# Side-chain changes at an antibody interface with a YHS domain

The target, a YHS domain-containing protein from a Verrucomicrobiales bacterium, presents a site made mostly of loops and rich in acidic residues, with basic and hydrophobic side chains scattered among them. A binder has to compensate for the water it strips from these charged groups while fitting an irregular surface. The binder here is an antibody Fv, and numbering is sequential along each chain.

Target sequence: MAQEQKLCPLMIEDEVDPEEFVEYKGKKIYMCCGSCVKKFKKDPDYYVKLTSNLLPQIEKSLLNKKVKLIEQKFCMVYEDRVVSPKSYVHEHNGKKYYFWSSTAIRRFKAKPDFYIERAKKNSNVKKLALKK

Starting Fv: VH: EVQLQQSGPELVQPGASVKISCKTSGYIGTHSWIHWVKQSHGKSLEWIGGINVAKGTASYKQSFKDKATLTVDKSSSTAYMELNSLTSEDSAVYYCATFAFLYWGQGTLVTVSA VL: DILLTQSPAILSVSPGERVSFSCRASQSIGINLHWFQQRINGSPRLLIEYASRSQSGIPSRFSGSGSGTDFTLTINSVESEDIADYYCQQFAPGGATFGSGTKLEIK

All structures and outcomes below are predictions from a structural model, plausible but never measured. Each mutant is compared with the parent sequence, the best design up to that point.

## 1. Heavy-chain G29K+A100F and light-chain H34Y

Heavy-chain G29 grazes target E13 and D14, heavy-chain A100 lies against target K6 and E15, and light-chain H34 also meets K6. Together, the changes make predicted binding weaker and are dropped. K29 gains a salt bridge to target E13, but F100 lacks alanine's backbone hydrogen bond to E15, and Y34 hardly reaches K6. Larger rings may disturb the fit around target K6, although no change is isolated.

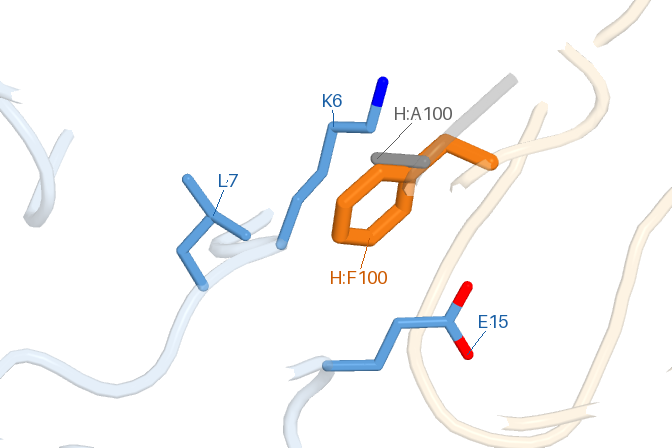
Heavy-chain A100F beside target K6, L7 and E15, with the old side chain in gray, the new one in orange and target residues in blue. Here and below, any dashes link polar atoms that lie close in one sampled model; only those that persist from model to model count as bonds in the text.

## 2. Light-chain R53S

R53, in CDR-L2, hydrogen-bonds to target N53, including its backbone. As far as modelled binding goes, R53S is highly detrimental. The mutant cannot be placed reliably on the target. Serine is probably too short to supply the bonds that arginine makes.

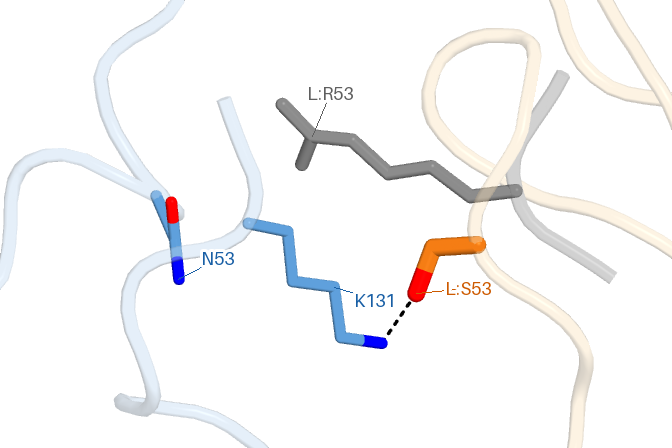
Light-chain R53S with target N53 and K131.

## 3. Heavy-chain A100S

A100, in CDR-H3, rests against target K6 and E15 and forms a backbone hydrogen bond to E15. Given A100S, the mutant is expected to fall short of the parent sequence in binding. Its geometry is uncertain, but a hydroxyl may be costly to bury here without a partner.

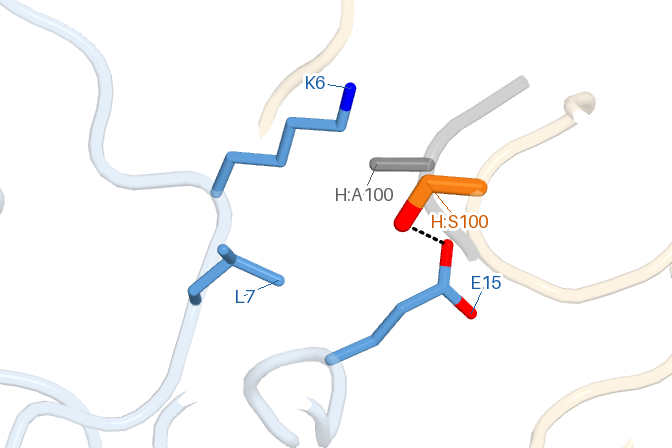
Heavy-chain A100S with target K6, L7 and E15.

## 4. Light-chain N32Q+F91R

N32, in CDR-L1, bonds to the backbone of target Q3 and touches E4, while F91, in CDR-L3, lies against target K6. The pair makes predicted binding much weaker. No dependable structure emerges. An arginine next to the target lysine could be repelled, though the longer glutamine may share the blame.

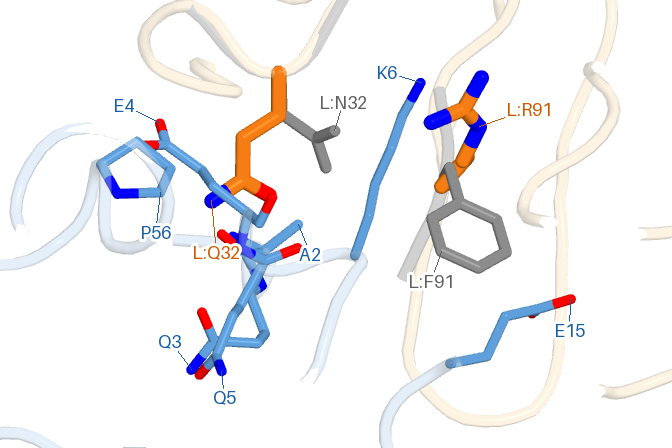
Light-chain N32Q+F91R laid onto the parent's pose, near target Q3, E4, K6 and E15.

## 5. Heavy-chain Y27H and light-chain S28F+F91D

Heavy-chain Y27 contacts target E13 and hydrogen-bonds to D80. Light-chain S28 brushes target M1 and A2, and light-chain F91 flanks target K6. For computed binding, this combination is strongly detrimental. The model leaves the complex unresolved. Aspartate could in principle pair with lysine, but it removes an aromatic surface and adds negative charge near target E15. The other changes may also contribute.

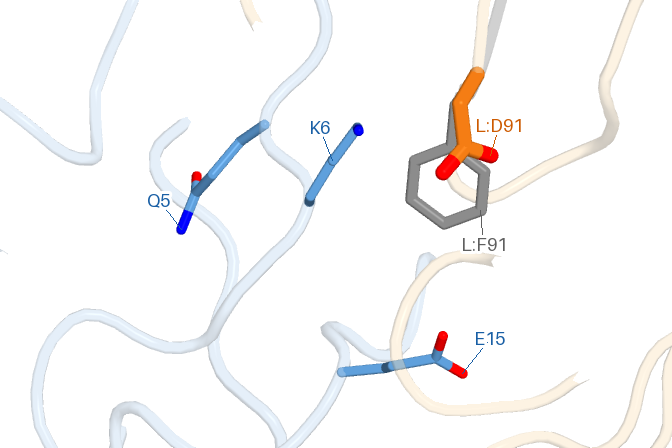
Light-chain F91D with target Q5, K6 and E15.

## 6. Heavy-chain G29S+F99G

G29, in CDR-H1, only skims target E13 and D14, while F99, in CDR-H3, leans on E13. Given G29S+F99G, the mutant is expected to surpass the parent sequence in binding, and both changes are carried forward.

S29 hydrogen-bonds to target D14. G99 makes little contact, but heavy-chain L102 and Y103 now reach target E13, and heavy-chain A100 meets target L7. Heavy-chain H31 loses contact with target M11 and C32 and its backbone bond to D14. Removing the ring may let CDR-H3 settle closer, although the serine's new bond could matter as much.

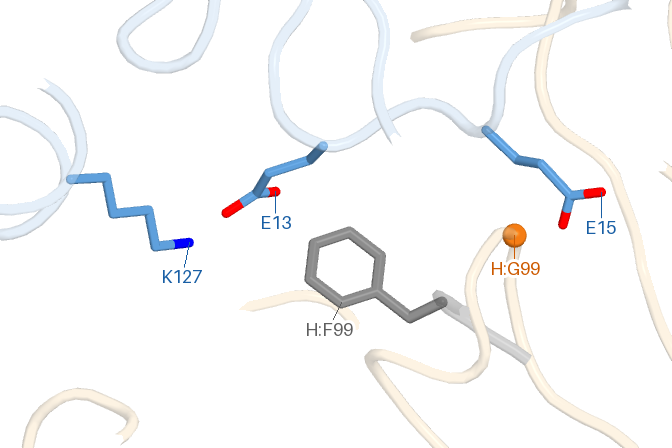
Heavy-chain F99G with target E13, E15 and K127.

## 7. Heavy-chain H31R+V53M and light-chain N32G

Heavy-chain H31 touches target C33, heavy-chain V53 in CDR-H2 has no lasting contact, and light-chain N32 lies against target E4. These changes make predicted binding stronger, and all three enter the parent sequence.

The Fv shifts on the target. R31 forms a salt bridge with target D14 and contacts M11 and C33, while M53 stays unengaged and G32 just grazes target E4. Heavy-chain W33 gains contact with target D17 and P18, and the recently gained CDR-H3 contacts disappear. Arginine's long, positive side chain plausibly suits an aspartate beside sulfur-containing residues, but its effect cannot be separated from the others.

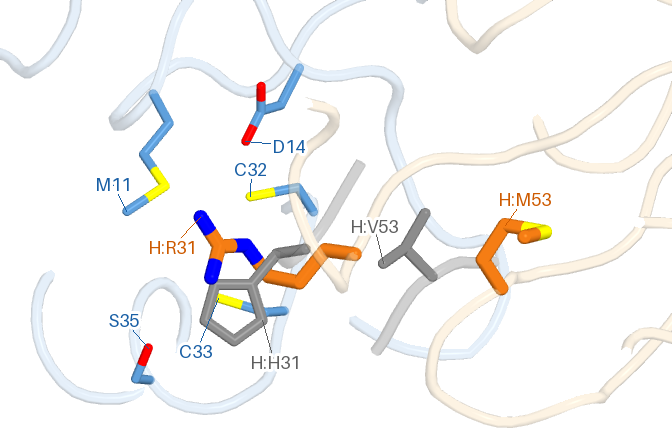
Heavy-chain H31R+V53M with target M11, D14, C32, C33 and S35.

## 8. Heavy-chain R31Y+A100N and light-chain Y50R

Heavy-chain R31 pairs with target D14, and the backbone of heavy-chain A100 bonds to target K6 and E15. Light-chain Y50, in CDR-L2, nestles among target K6, L7, L54 and P56 and hydrogen-bonds to the backbone there. As far as modelled binding goes, the set is severely detrimental. No trustworthy placement results, probably because several well-connected residues are replaced at once.

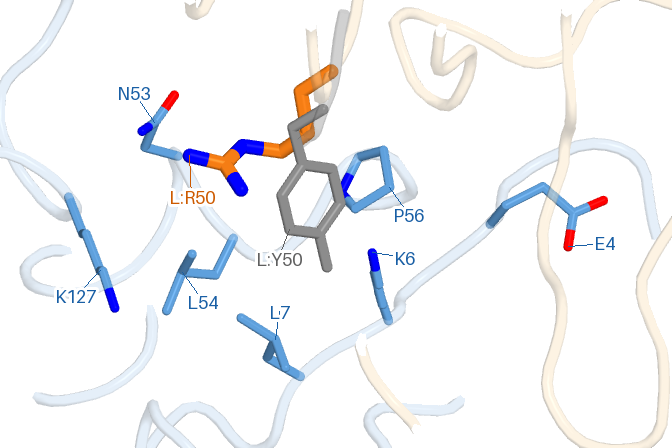
Light-chain Y50R among target residues including K6, L7, L54 and P56.

## 9. Heavy-chain K55R and light-chain Y50E+F91R

Heavy-chain K55, in CDR-H2, forms salt bridges with target D17, E19 and E20. Light-chain Y50 and F91 both border target K6, with F91 also touching E15. Given these changes, the mutant is expected to bind far less well than the parent sequence. Its contacts cannot be assigned with confidence. K55R preserves charge, so exchanging two aromatic rings for charged groups is the likelier cause.

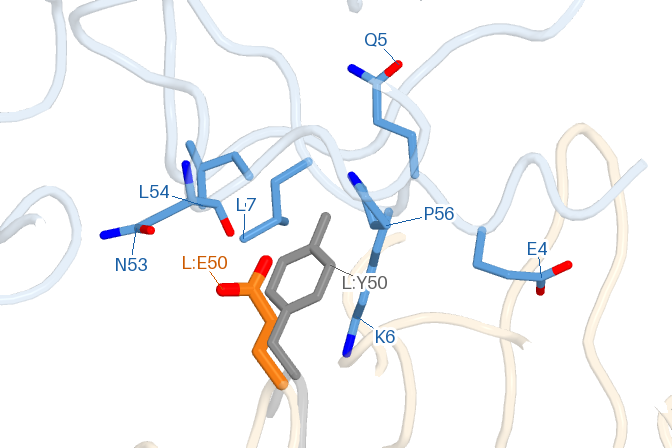
Light-chain Y50E laid onto the parent's pose, near target K6, L7, L54 and P56.

## 10. Light-chain F91W

F91 sits against target K6 and E15. F91W makes predicted binding weaker. Tryptophan keeps these contacts and adds target Q5, so the contacts do not explain the loss. The larger ring may simply fit less comfortably.

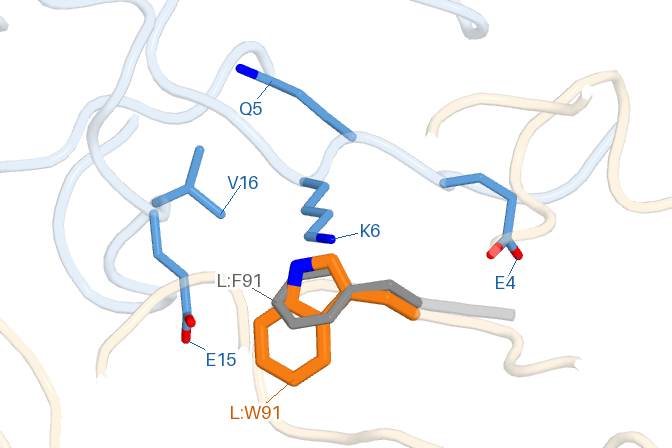
Light-chain F91W with target E4, Q5, K6, E15 and V16.

## 11. Light-chain S28N+G32P+F91W

S28 and G32 lightly touch target A2 and E4, respectively, and F91 adjoins target K6 and E15. In terms of computed binding, the combination is very detrimental. The bound arrangement is unclear. Because the loss exceeds that of F91W alone, the CDR-L1 changes probably add to it, perhaps through proline restricting the loop.

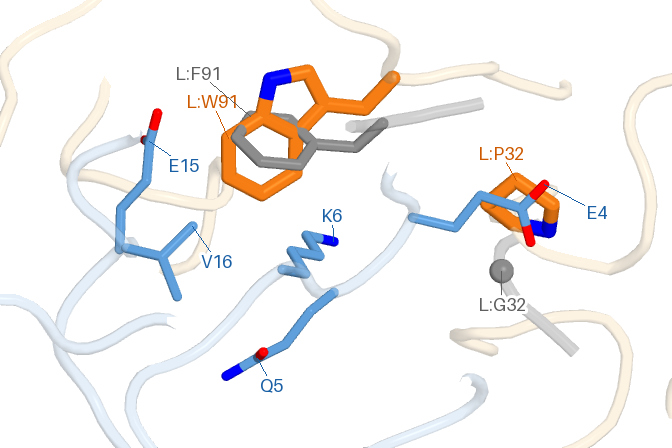
Light-chain G32P+F91W with target E4, Q5, K6, E15 and V16.

## 12. Heavy-chain W33S

W33, in CDR-H1, spans target E15, D17 and P18. Given W33S, binding is expected to fall far short of the parent sequence's. Serine hydrogen-bonds to target E15 but no longer covers D17 or P18. Some contacts appear elsewhere, while heavy-chain K55 loses target E19 and heavy-chain A100 loses its bond to target K6. A small polar group apparently cannot replace the broad indole surface.

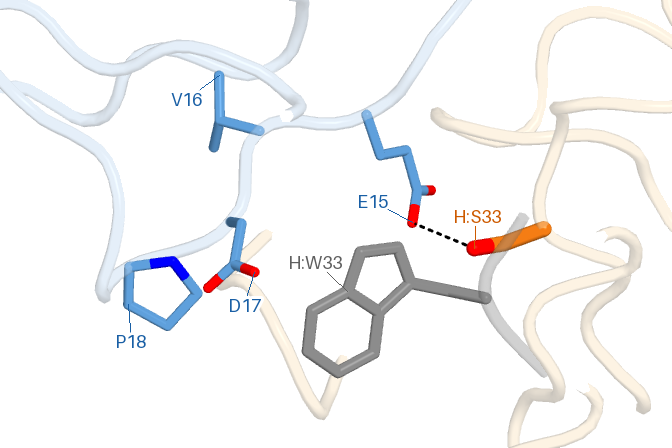
Heavy-chain W33S with target E15, V16, D17 and P18.

## 13. Light-chain S28Y+G32T+P93R

S28 and G32 make only glancing contact with the target's N-terminal segment, while P93, in CDR-L3, rests on target V16, P18 and Y30. The changes make modelled binding much weaker.

Y28 reaches target M1, T32 meets Q3 and E4, and R93 keeps proline's partners while forming a salt bridge with E4. However, heavy-chain W33 loses target P18, and heavy-chain N52 and A100 lose bonds to target D17 and K6, respectively. The added light-chain bulk may pull the heavy chain out of position.

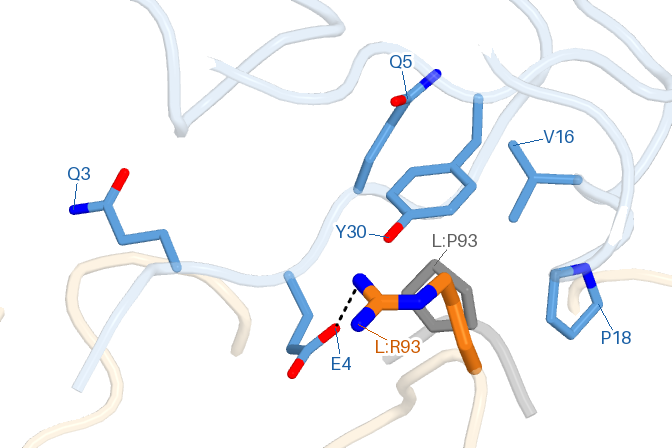
Light-chain P93R near target E4, V16, P18 and Y30.

## 14. Heavy-chain S29Q

In the current parent sequence, S29 no longer holds a steady target contact. As far as predicted binding goes, S29Q is about neutral, and serine stays. Glutamine also finds no partner, which probably explains the tolerance. The bond from heavy-chain N52 to target D17 disappears without evident cost.

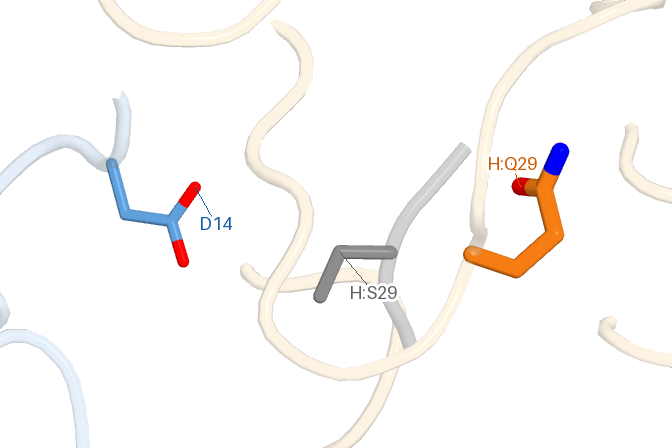
Heavy-chain S29Q with target D14.

## 15. Light-chain I31N

I31, in CDR-L1, lies just within reach of target N53 and P56. Given I31N, the mutant is expected to bind better than the parent sequence, and the change is kept. N31 hydrogen-bonds to the backbone of target N53, although heavy-chain N52 loses its bond to target D17 and light-chain Q90 loses contact with target E4. An amide likely suits this exposed backbone better than a poorly buried hydrocarbon does.

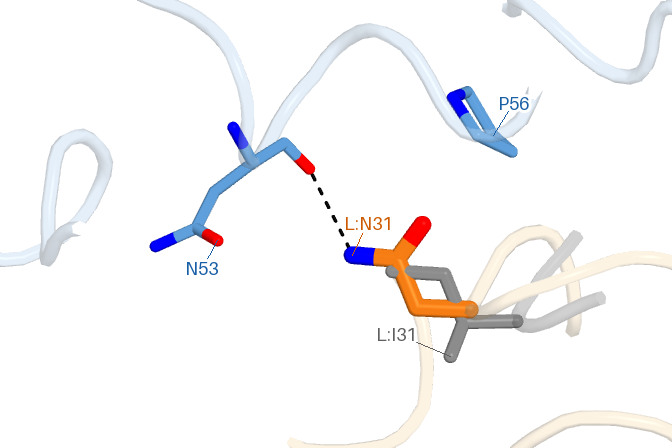
Light-chain I31N with target N53 and P56.

## 16. Heavy-chain G99N and light-chain E49S+Y50H

Heavy-chain G99 skims target E15. Light-chain E49, a framework residue, forms a salt bridge with target K6, and light-chain Y50 bonds to the target backbone at K6, L7 and L54. The changes make computed binding weaker. N99 remains marginal, S49 loses the salt bridge, and H50 touches target K6 and L54 without tyrosine's hydrogen bonds. These losses probably outweigh gains elsewhere, including a backbone bond between light-chain F91 and target Q5.

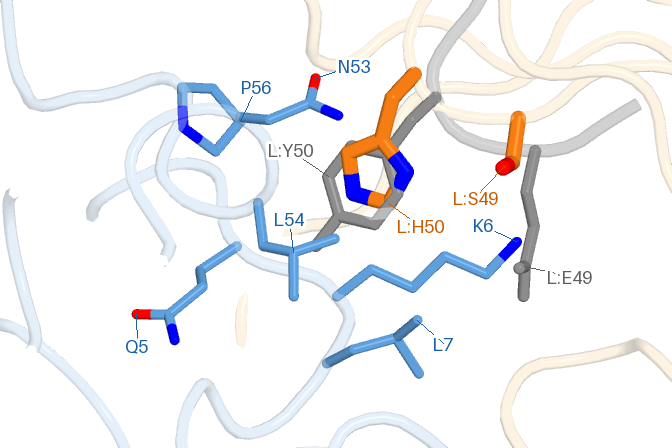
Light-chain E49S+Y50H near target K6, L7, L54 and P56.

## 17. Heavy-chain N52H

N52, in CDR-H2, now only brushes target D17. For modelled binding, N52H is roughly neutral, and the parent sequence stands. Histidine is similarly peripheral, suggesting that little depends on this side chain. Heavy-chain A100 gains contact with target K6 and loses its bond to E15.

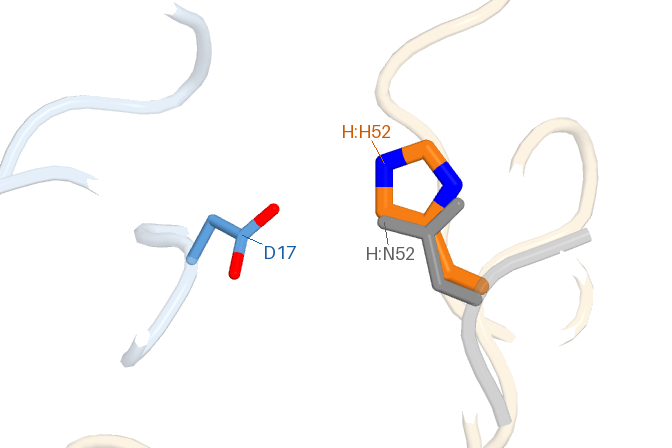
Heavy-chain N52H with target D17.

## The final design and what the target favors

The best design is mutant 15, which carries heavy-chain G29S+H31R+V53M+F99G and light-chain I31N+N32G. It is predicted to bind far better than the starting Fv, and its interface is modelled with confidence.

Final Fv: VH: EVQLQQSGPELVQPGASVKISCKTSGYISTRSWIHWVKQSHGKSLEWIGGINMAKGTASYKQSFKDKATLTVDKSSSTAYMELNSLTSEDSAVYYCATGAFLYWGQGTLVTVSA VL: DILLTQSPAILSVSPGERVSFSCRASQSIGNGLHWFQQRINGSPRLLIEYASRSQSGIPSRFSGSGSGTDFTLTINSVESEDIADYYCQQFAPGGATFGSGTKLEIK

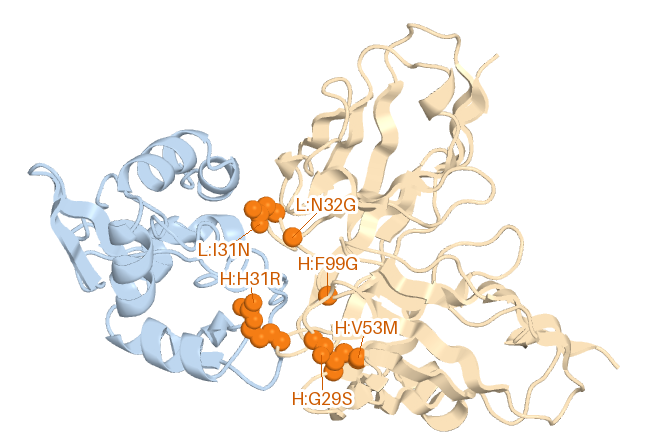
The whole final complex, with the target in pale blue, the binder in pale orange and side chains that differ from the start as orange spheres.

The predictions favor enclosing target K6 with an acid at light-chain 49 and the rings of light-chain H34, Y50 and F91. Beside them, they favor alanine at heavy-chain 100, whose backbone bonds to target K6 and E15. Along the target's acidic stretch, they favor positive charge at heavy-chain 31 and 55, a hydrogen-bonding histidine at heavy-chain 35 and a broad ring at heavy-chain 33. Light-chain P93 covers target V16, P18 and Y30, while light-chain N31 and R53 offer polar groups that reach the backbone of target N53. Of the retained changes, only light-chain I31N is tested alone, so the rest are supported only as groups.

The predictions disfavor cutting heavy-chain W33 or light-chain R53 down to serine, adding a hydroxyl at heavy-chain 100, or enlarging light-chain F91. Combinations that put charge at light-chain 50 or 91, or enlarge light-chain 32, also fare poorly. Heavy-chain 29 and 52 appear more tolerant. Overall, a new salt bridge or hydrogen bond is favored only when the existing fit around target K6 and E15 to P18 survives.